Nanobody substitutions against the Oscillospiraceae protease Prp

Target, the ribosomal processing cysteine protease Prp from Oscillospiraceae: MTNIKIYRDKNKNIVKAEFDGHALFSNENDIVCAALSAVSYLTANGIENVAKVNIGYETGDGYLYFVLPRDIDEDKRKKANVLLESMYLFLTDLQKQYSDCISISDLEV

Starting nanobody (VHH): EVQLVESGGGLVQPGGSLRLSCAASGFELDLFITSWVRQAPGKGLEWVSYIGLYRGITNYADSVKGRFTISRDNSKNTLYLQMNSLRAEDTASYYCARSVGLNPGNVVWGQGTLVTVSS

Predicted starting complex, target first:
Amino acid sequence: MTNIKIYRDKNKNIVKAEFDGHALFSNENDIVCAALSAVSYLTANGIENVAKVNIGYETGDGYLYFVLPRDIDEDKRKKANVLLESMYLFLTDLQKQYSDCISISDLEV
Amino acid sequence: EVQLVESGGGLVQPGGSLRLSCAASGFELDLFITSWVRQAPGKGLEWVSYIGLYRGITNYADSVKGRFTISRDNSKNTLYLQMNSLRAEDTASYYCARSVGLNPGNVVWGQGTLVTVSS
Repeated sequence: MTNIKIYRDKNKNIVKAEFDGHALFSNENDIVCAALSAVSYLTANGIENVAKVNIGYETGDGYLYFVLPRDIDEDKRKKANVLLESMYLFLTDLQKQYSDCISISDLEV
Repeated sequence: EVQLVESGGGLVQPGGSLRLSCAASGFELDLFITSWVRQAPGKGLEWVSYIGLYRGITNYADSVKGRFTISRDNSKNTLYLQMNSLRAEDTASYYCARSVGLNPGNVVWGQGTLVTVSS
């Protein structure tokens, strides 16, 4: 089971994401692990290198985490939001296909 | 501008202790992976420790595990390295470093602080 926490600010901007669970780094379901790793890296890489927003990104044993800076100018925030909301839609679709493997929580910061 | 400034180095006897500080400016420490790296005289760089983003998870090189403690004070935007039970082989210049997102070549370095462990 991978527990995904998506954190939004008061303006509903996604500012932080936590992926925590056994499936992220185990071979019990390689396709779920690969999909989560790919979409998270694609999103983080897009934010860093396309939106030009420095992003905190960390992976470890059983987890993946990223966080955006608090002070992002409006233009860069809009670009990052496109990438983040695209990620969110993918995650919800993936969760529907693998509902026994993925849990998504929406939280406020 | 982004800066990292180390302090707290000095001369200490084997078995002694020192606490290094790394004052950060221009960015928030809790949004980046930050680490300590050392370079002994005439040697290459050796990673020492880092403190992560997720839940403040810490990691240590085997050579310092149990003797060194990394910590962070977000109110002071300062990274620390508490070094106990110092040995001669711990003699090095100690640098703090910040990773710039996903690009491994975009590390920001401090100027370093020298620690000499000698009787």

Numbering runs sequentially along each chain, not by an antibody scheme. All structures and binding effects are model predictions, and experiments might show otherwise.

The site spans a target helix carrying Tyr41, Asn45 and Glu48, strands carrying Glu18, Glu58, Tyr63 and Tyr65, and a loop around Arg70. At the start, the binder's CDR1 reaches the loop, CDR2 lies on the strands and CDR3 meets the helix. Each candidate is built on and compared with the incumbent, the best design so far.

Candidate 1. When it comes to G52R and Y54G, predicted binding gets worse. Binder Tyr54 had rested against target Glu18, Tyr63 and Tyr65 and hydrogen-bonded to Asp20, which glycine cannot reproduce. The candidate has no reliable docked structure, and neither substitution can be blamed alone.

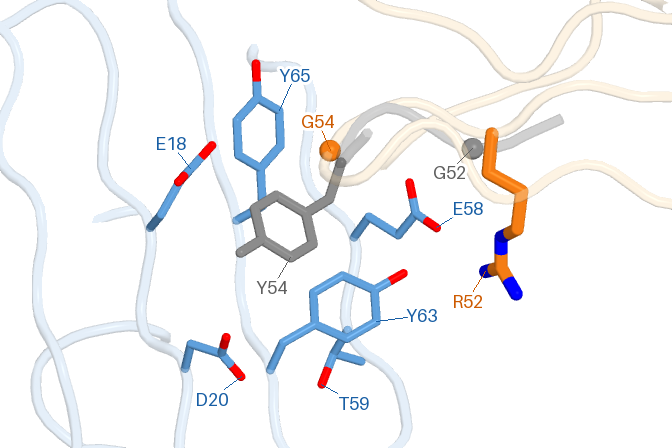
Y54G and G52R near target Glu18, Asp20, Glu58, Tyr63 and Tyr65, with old side chains gray, new ones orange and target residues blue. In every panel, a dashed line is a polar contact in that particular model; the description keeps to bonds found in a majority of the models.

Candidate 2. If we introduce I33L, G52R, L53P and I57K, we see far looser predicted binding. No dependable pose emerges. Binder Leu53 had made a backbone hydrogen bond to target Glu58, and proline, which lacks an amide hydrogen and restricts the backbone, may disturb it.

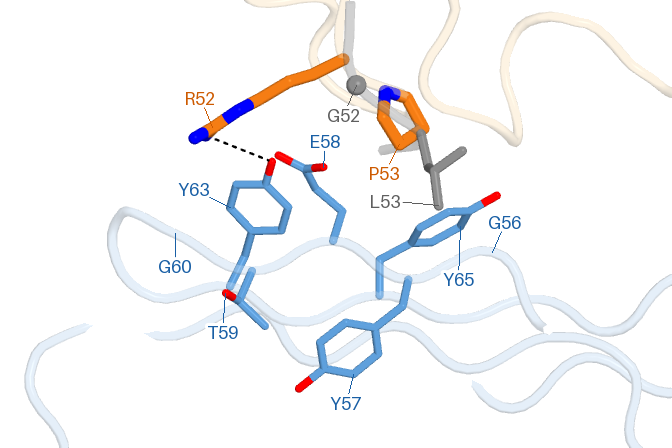
L53P and G52R near target Gly56, Glu58, Tyr63 and Tyr65.

Candidate 3. Our model suggests that I33V with Y54T hinders recognition of the target. Both shrink side chains that lay on the target strands, binder Ile33 against Glu58 and binder Tyr54 against Tyr63 and Tyr65. Lost packing is plausible, but the pose is too uncertain to confirm it.

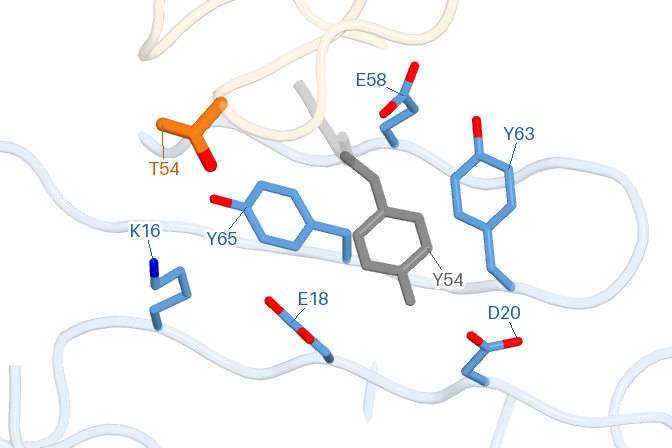
Y54T laid onto the earlier design's pose, near target Glu18, Tyr63 and Tyr65.

Candidate 4. Bottom line on V100N: improved predicted binding. Binder Val100 only grazed target Glu48 and Asn54, whereas asparagine hydrogen-bonds to Glu48, and an amide probably suits that carboxylate better. Binder Leu102 also gains packing on Glu48, while binder Phe32 leaves target Asn54. This becomes the incumbent.

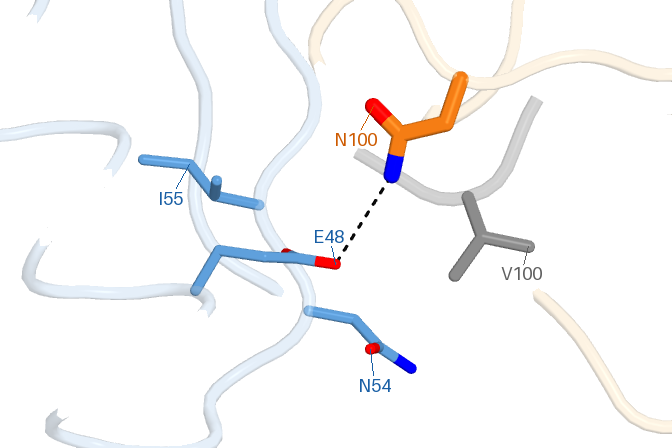
V100N near target Glu48, Asn54 and Ile55.

Candidate 5. Should the binder carry E28D, Y54Q, N100V and L102M, its predicted affinity falls sharply. The set undoes the last gain, removes the binder's Tyr54 ring, shortens the acid paired with target Arg70 and alters the leucine on target Tyr41 and Ala44. Without a trustworthy pose, the costs cannot be separated.

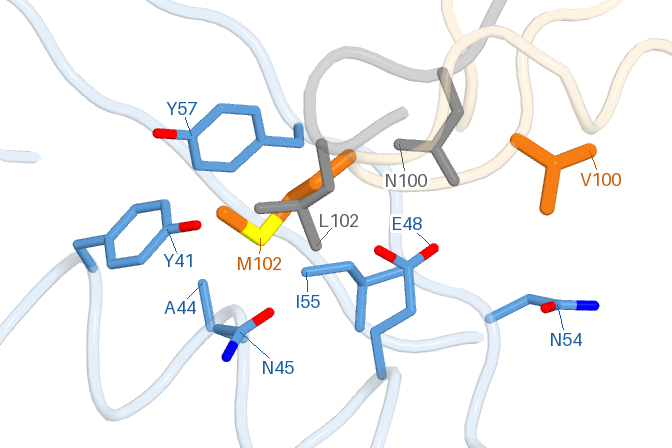
L102M and N100V near target Tyr41, Ala44, Glu48 and Tyr57.

Candidate 6. With G52R alone, predicted binding stays about where it was. The arginine lies against target Glu58 and Tyr63, where glycine hardly reached Glu58, but binder Asn100 loses its bond to target Glu48. These effects may cancel. Arginine is tolerated here, though the incumbent stays.

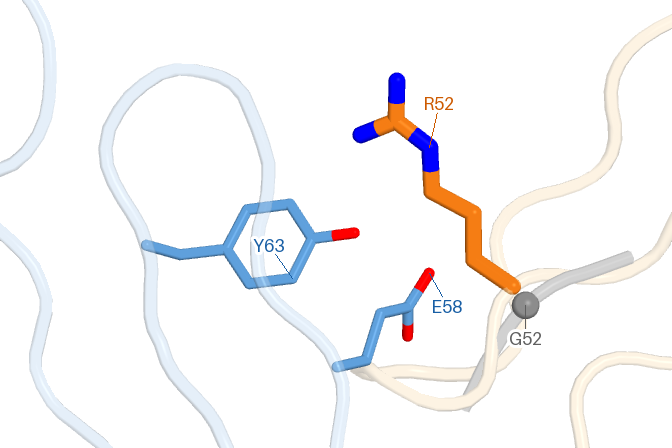
G52R beside target Glu58 and Tyr63.

Candidate 7. Introducing G52E, L53R and Y54K gives much looser predicted binding. No convincing pose is found. Charged side chains replace the binder's leucine and tyrosine on target Tyr65, and a new acid may be repelled by target Glu58.

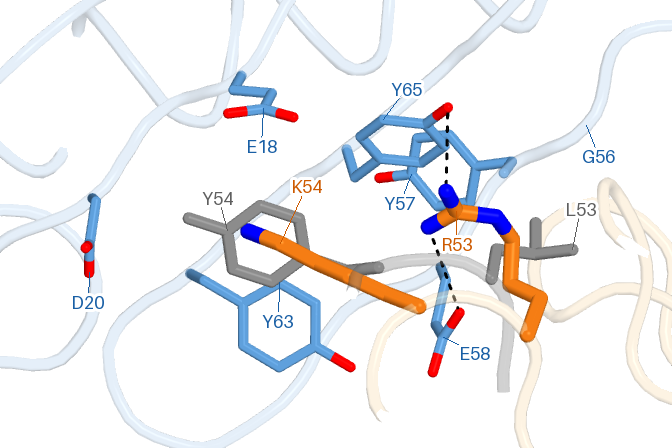
L53R and Y54K near target Glu18, Glu58, Tyr63 and Tyr65.

Candidate 8. The model suggests that F32Y, L53I and N103R enhance recognition. Binder Arg103 hydrogen-bonds to target Tyr41 and Asn45, where asparagine no longer had a steady partner. Binder Ile53 keeps leucine's contacts, binder Tyr32 brushes target Asn54, and binder Tyr54 loses its bond to target Asp20. Arginine's reach is a plausible but unisolated cause. All three carry forward.

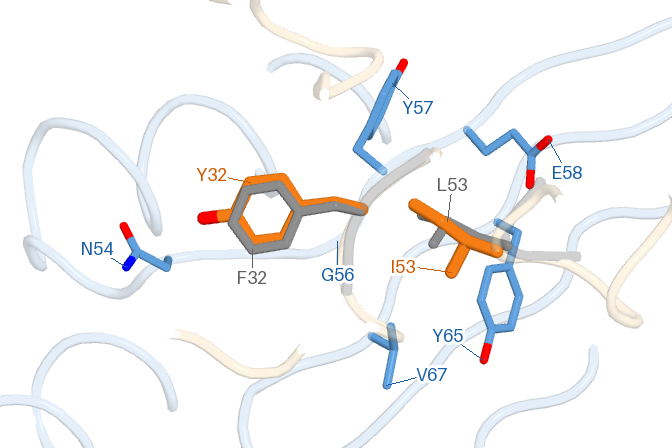
L53I and F32Y near target Asn54, Gly56, Glu58 and Tyr65.

Candidate 9. Bottom line on Y32L and L102I: poorer predicted binding. Binder Leu32 has no lasting contact, and binder Ile102 trades target Glu48 for Asn45. Binder Arg103 loses its bonds to target Tyr41 and Asn45, perhaps because earlier branching in the neighboring side chain shifts CDR3.

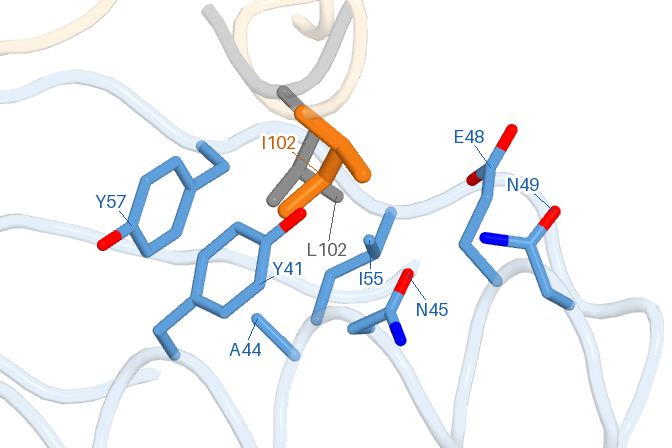
L102I near target Tyr41, Ala44, Asn45 and Glu48.

Candidate 10. Should the binder carry I53F, Y54L, R55E and R103L, its computed affinity drops steeply. Binder Arg55 had formed a salt bridge with target Asp20, which glutamate would repel, and leucine cannot make binder Arg103's side-chain hydrogen bonds. CDR2 packing changes too, and no reliable pose remains to tell these apart.

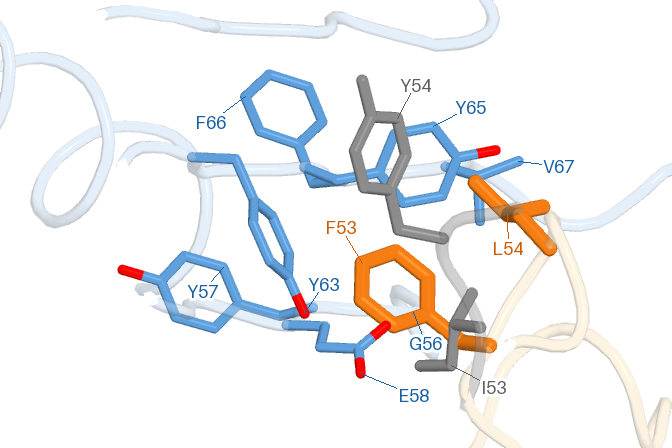
I53F and Y54L laid onto the earlier design's pose, near target Glu58, Tyr63 and Tyr65.

Candidate 11. As for D30N, Y54D and N100Y, predicted binding gets worse. Binder Asn30 gives up the salt bridge to target Arg70. Binder Asp54 leaves target Tyr63 and Tyr65 and pairs with Lys16, but sits near the like-charged Glu18. Binder Tyr100 finds no steady partner. The new ion pair apparently does not repay the losses.

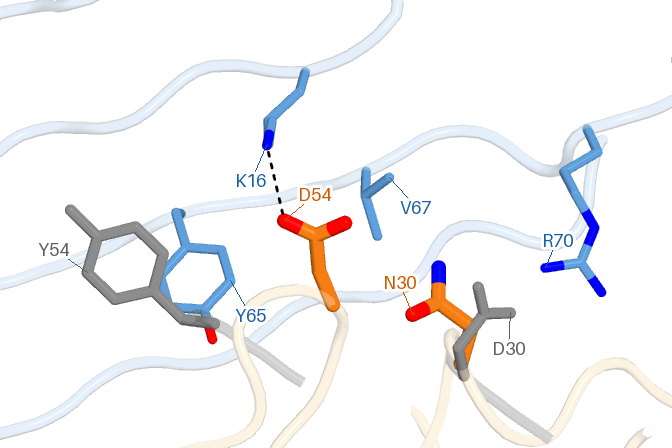
Y54D and D30N, with the old binder laid onto the new pose, near target Lys16, Tyr65, Val67 and Arg70.

Candidate 12. If we introduce E28R, Y32N and R103G, the model shows looser binding. Binder Glu28 had a salt bridge and a hydrogen bond with target Arg70, while arginine, sharing its charge, only skims it. Binder Gly103 loses the bonds to the target helix, and binder Asn32 has no stable contact. Any of these could contribute.

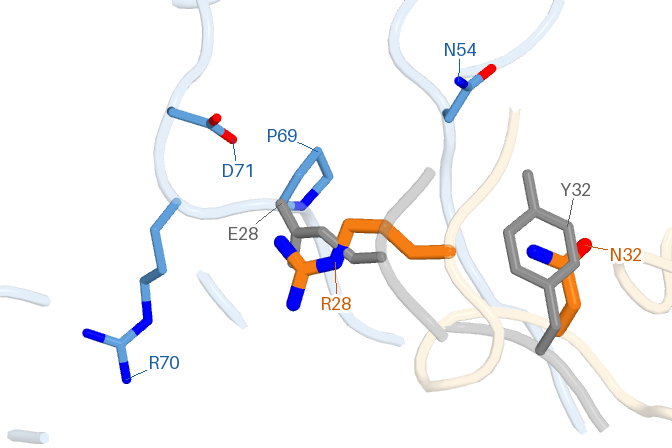
E28R and Y32N near target Asn54, Pro69, Arg70 and Asp71.

Candidate 13. Our model suggests that G52R with I57T enhances recognition. Binder Arg52 now forms a salt bridge with target Glu58 and a hydrogen bond to Tyr63. Binder position 57 has no steady contact before or after. Since G52R alone was neutral earlier, the gain may depend on threonine or on the changes kept from candidate 8. This is the new incumbent.

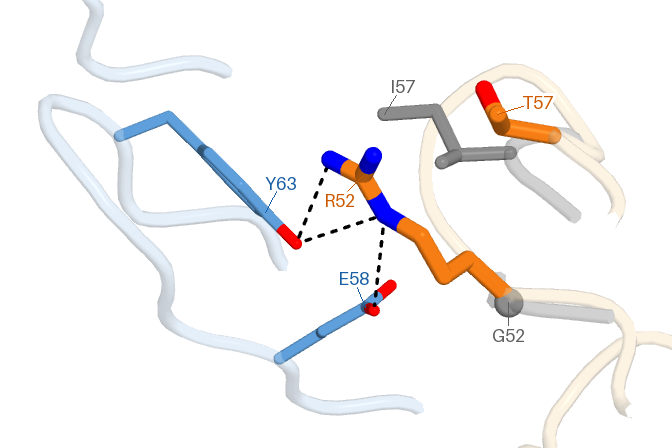
G52R and I57T near target Glu58 and Tyr63.

Candidate 14. Bottom line on G101L: poorer predicted binding. Binder Gly101 made a backbone-to-backbone hydrogen bond with target Tyr57, and leucine exchanges it for packing on Glu58. Having no side chain probably lets the loop approach that strand closely. The incumbent keeps glycine.

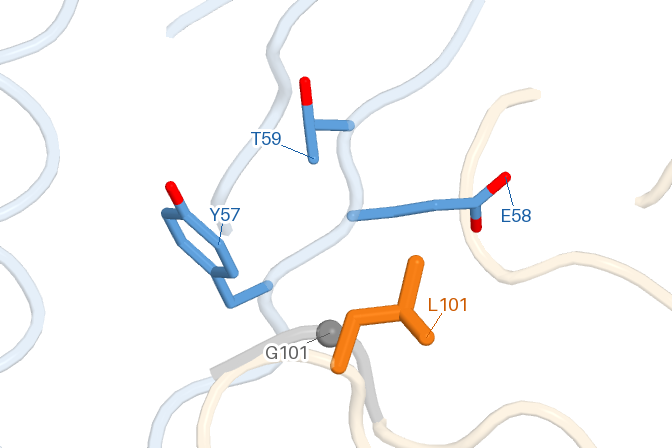
G101L near target Tyr57, Glu58 and Thr59.

Candidate 15. Should the binder carry E28W, D30E, I33L and T34M, its predicted affinity rises. Binder Trp28 gives up a salt bridge but lies against target Arg70 and Asp71, hydrogen-bonding to the latter, while binder Glu30 keeps the pairing with Arg70. Binder Leu33 and Met34 make little or no contact. Framework Asn74 gains a backbone hydrogen bond to target Arg70, and binder Arg52 loses its salt bridge. A better fit to the loop may explain the gain, and all four carry forward.

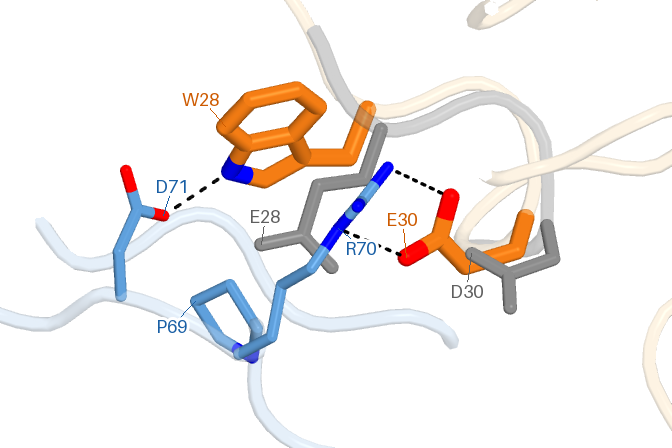
E28W and D30E near target Pro69, Arg70 and Asp71.

Candidate 16. When it comes to I53H and Y54F, predicted binding gets far worse. No credible pose is found. A polar ring replaces the binder isoleucine on target Gly56, Glu58 and Tyr65, and the neighboring tyrosine loses its hydroxyl. Either could be responsible.

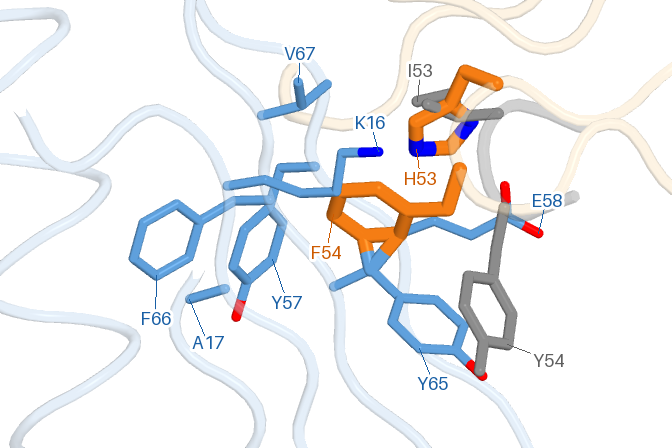
Y54F and I53H near target Tyr57, Glu58, Tyr65 and Val67.

Candidate 17. Introducing W28E and I53P gives far looser predicted binding. The pose is again unresolved. Glutamate served at binder position 28 in earlier incumbents, so suspicion falls more on proline, which may disrupt the backbone bond to target Glu58.

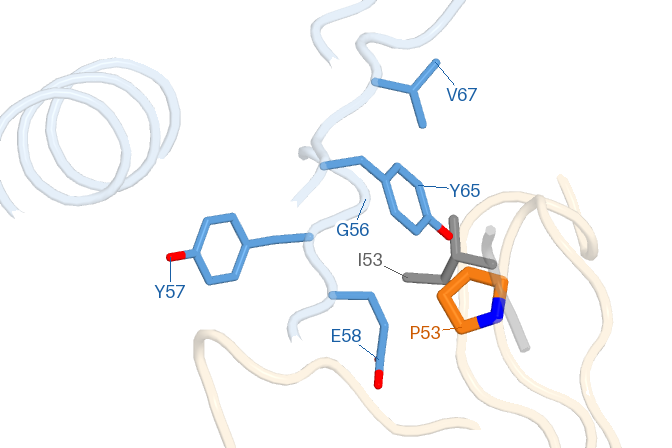
I53P near target Gly56, Glu58 and Tyr65.

The best design is candidate 15, with a confidently modelled interface and predicted binding far better than at the start. It carries E28W, D30E, F32Y, I33L, T34M, G52R, L53I, I57T, V100N and N103R.

Final sequence: EVQLVESGGGLVQPGGSLRLSCAASGFWLELYLMSWVRQAPGKGLEWVSYIRIYRGTTNYADSVKGRFTISRDNSKNTLYLQMNSLRAEDTASYYCARSNGLRPGNVVWGQGTLVTVSS

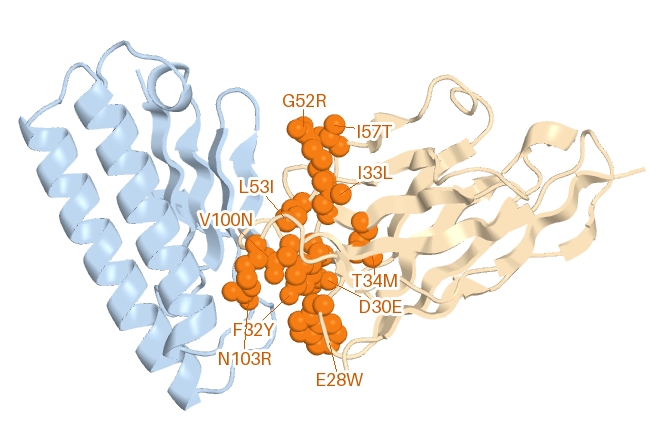
The final complex, with the target pale blue, the binder pale orange and side chains that differ from the start as orange spheres.

On the target strands, the predictions favor isoleucine or leucine at binder position 53 and tyrosine at 54, covering target Tyr65 and making backbone hydrogen bonds to Glu58. Every candidate with another residue at either position fares worse, though always alongside other substitutions. Binder Arg52 can add contact with target Glu58 and Tyr63.

At the target loop, they favor tryptophan at binder position 28, an acid at 30 facing target Arg70, and binder Leu31 against target Val67 and Pro69. At the helix, they favor binder Leu102 on target Tyr41, Ala44 and Glu48, with glycine before it. Polar residues at binder positions 100 and 103 arrive with gains, although their hydrogen bonds are not among the final design's steady contacts.

The predictions argue against a bulky residue at binder position 101. Less directly, they disfavor proline, rings or charge at 53, replacing tyrosine at 54, and leaving target Arg70 without an acidic partner or facing another arginine.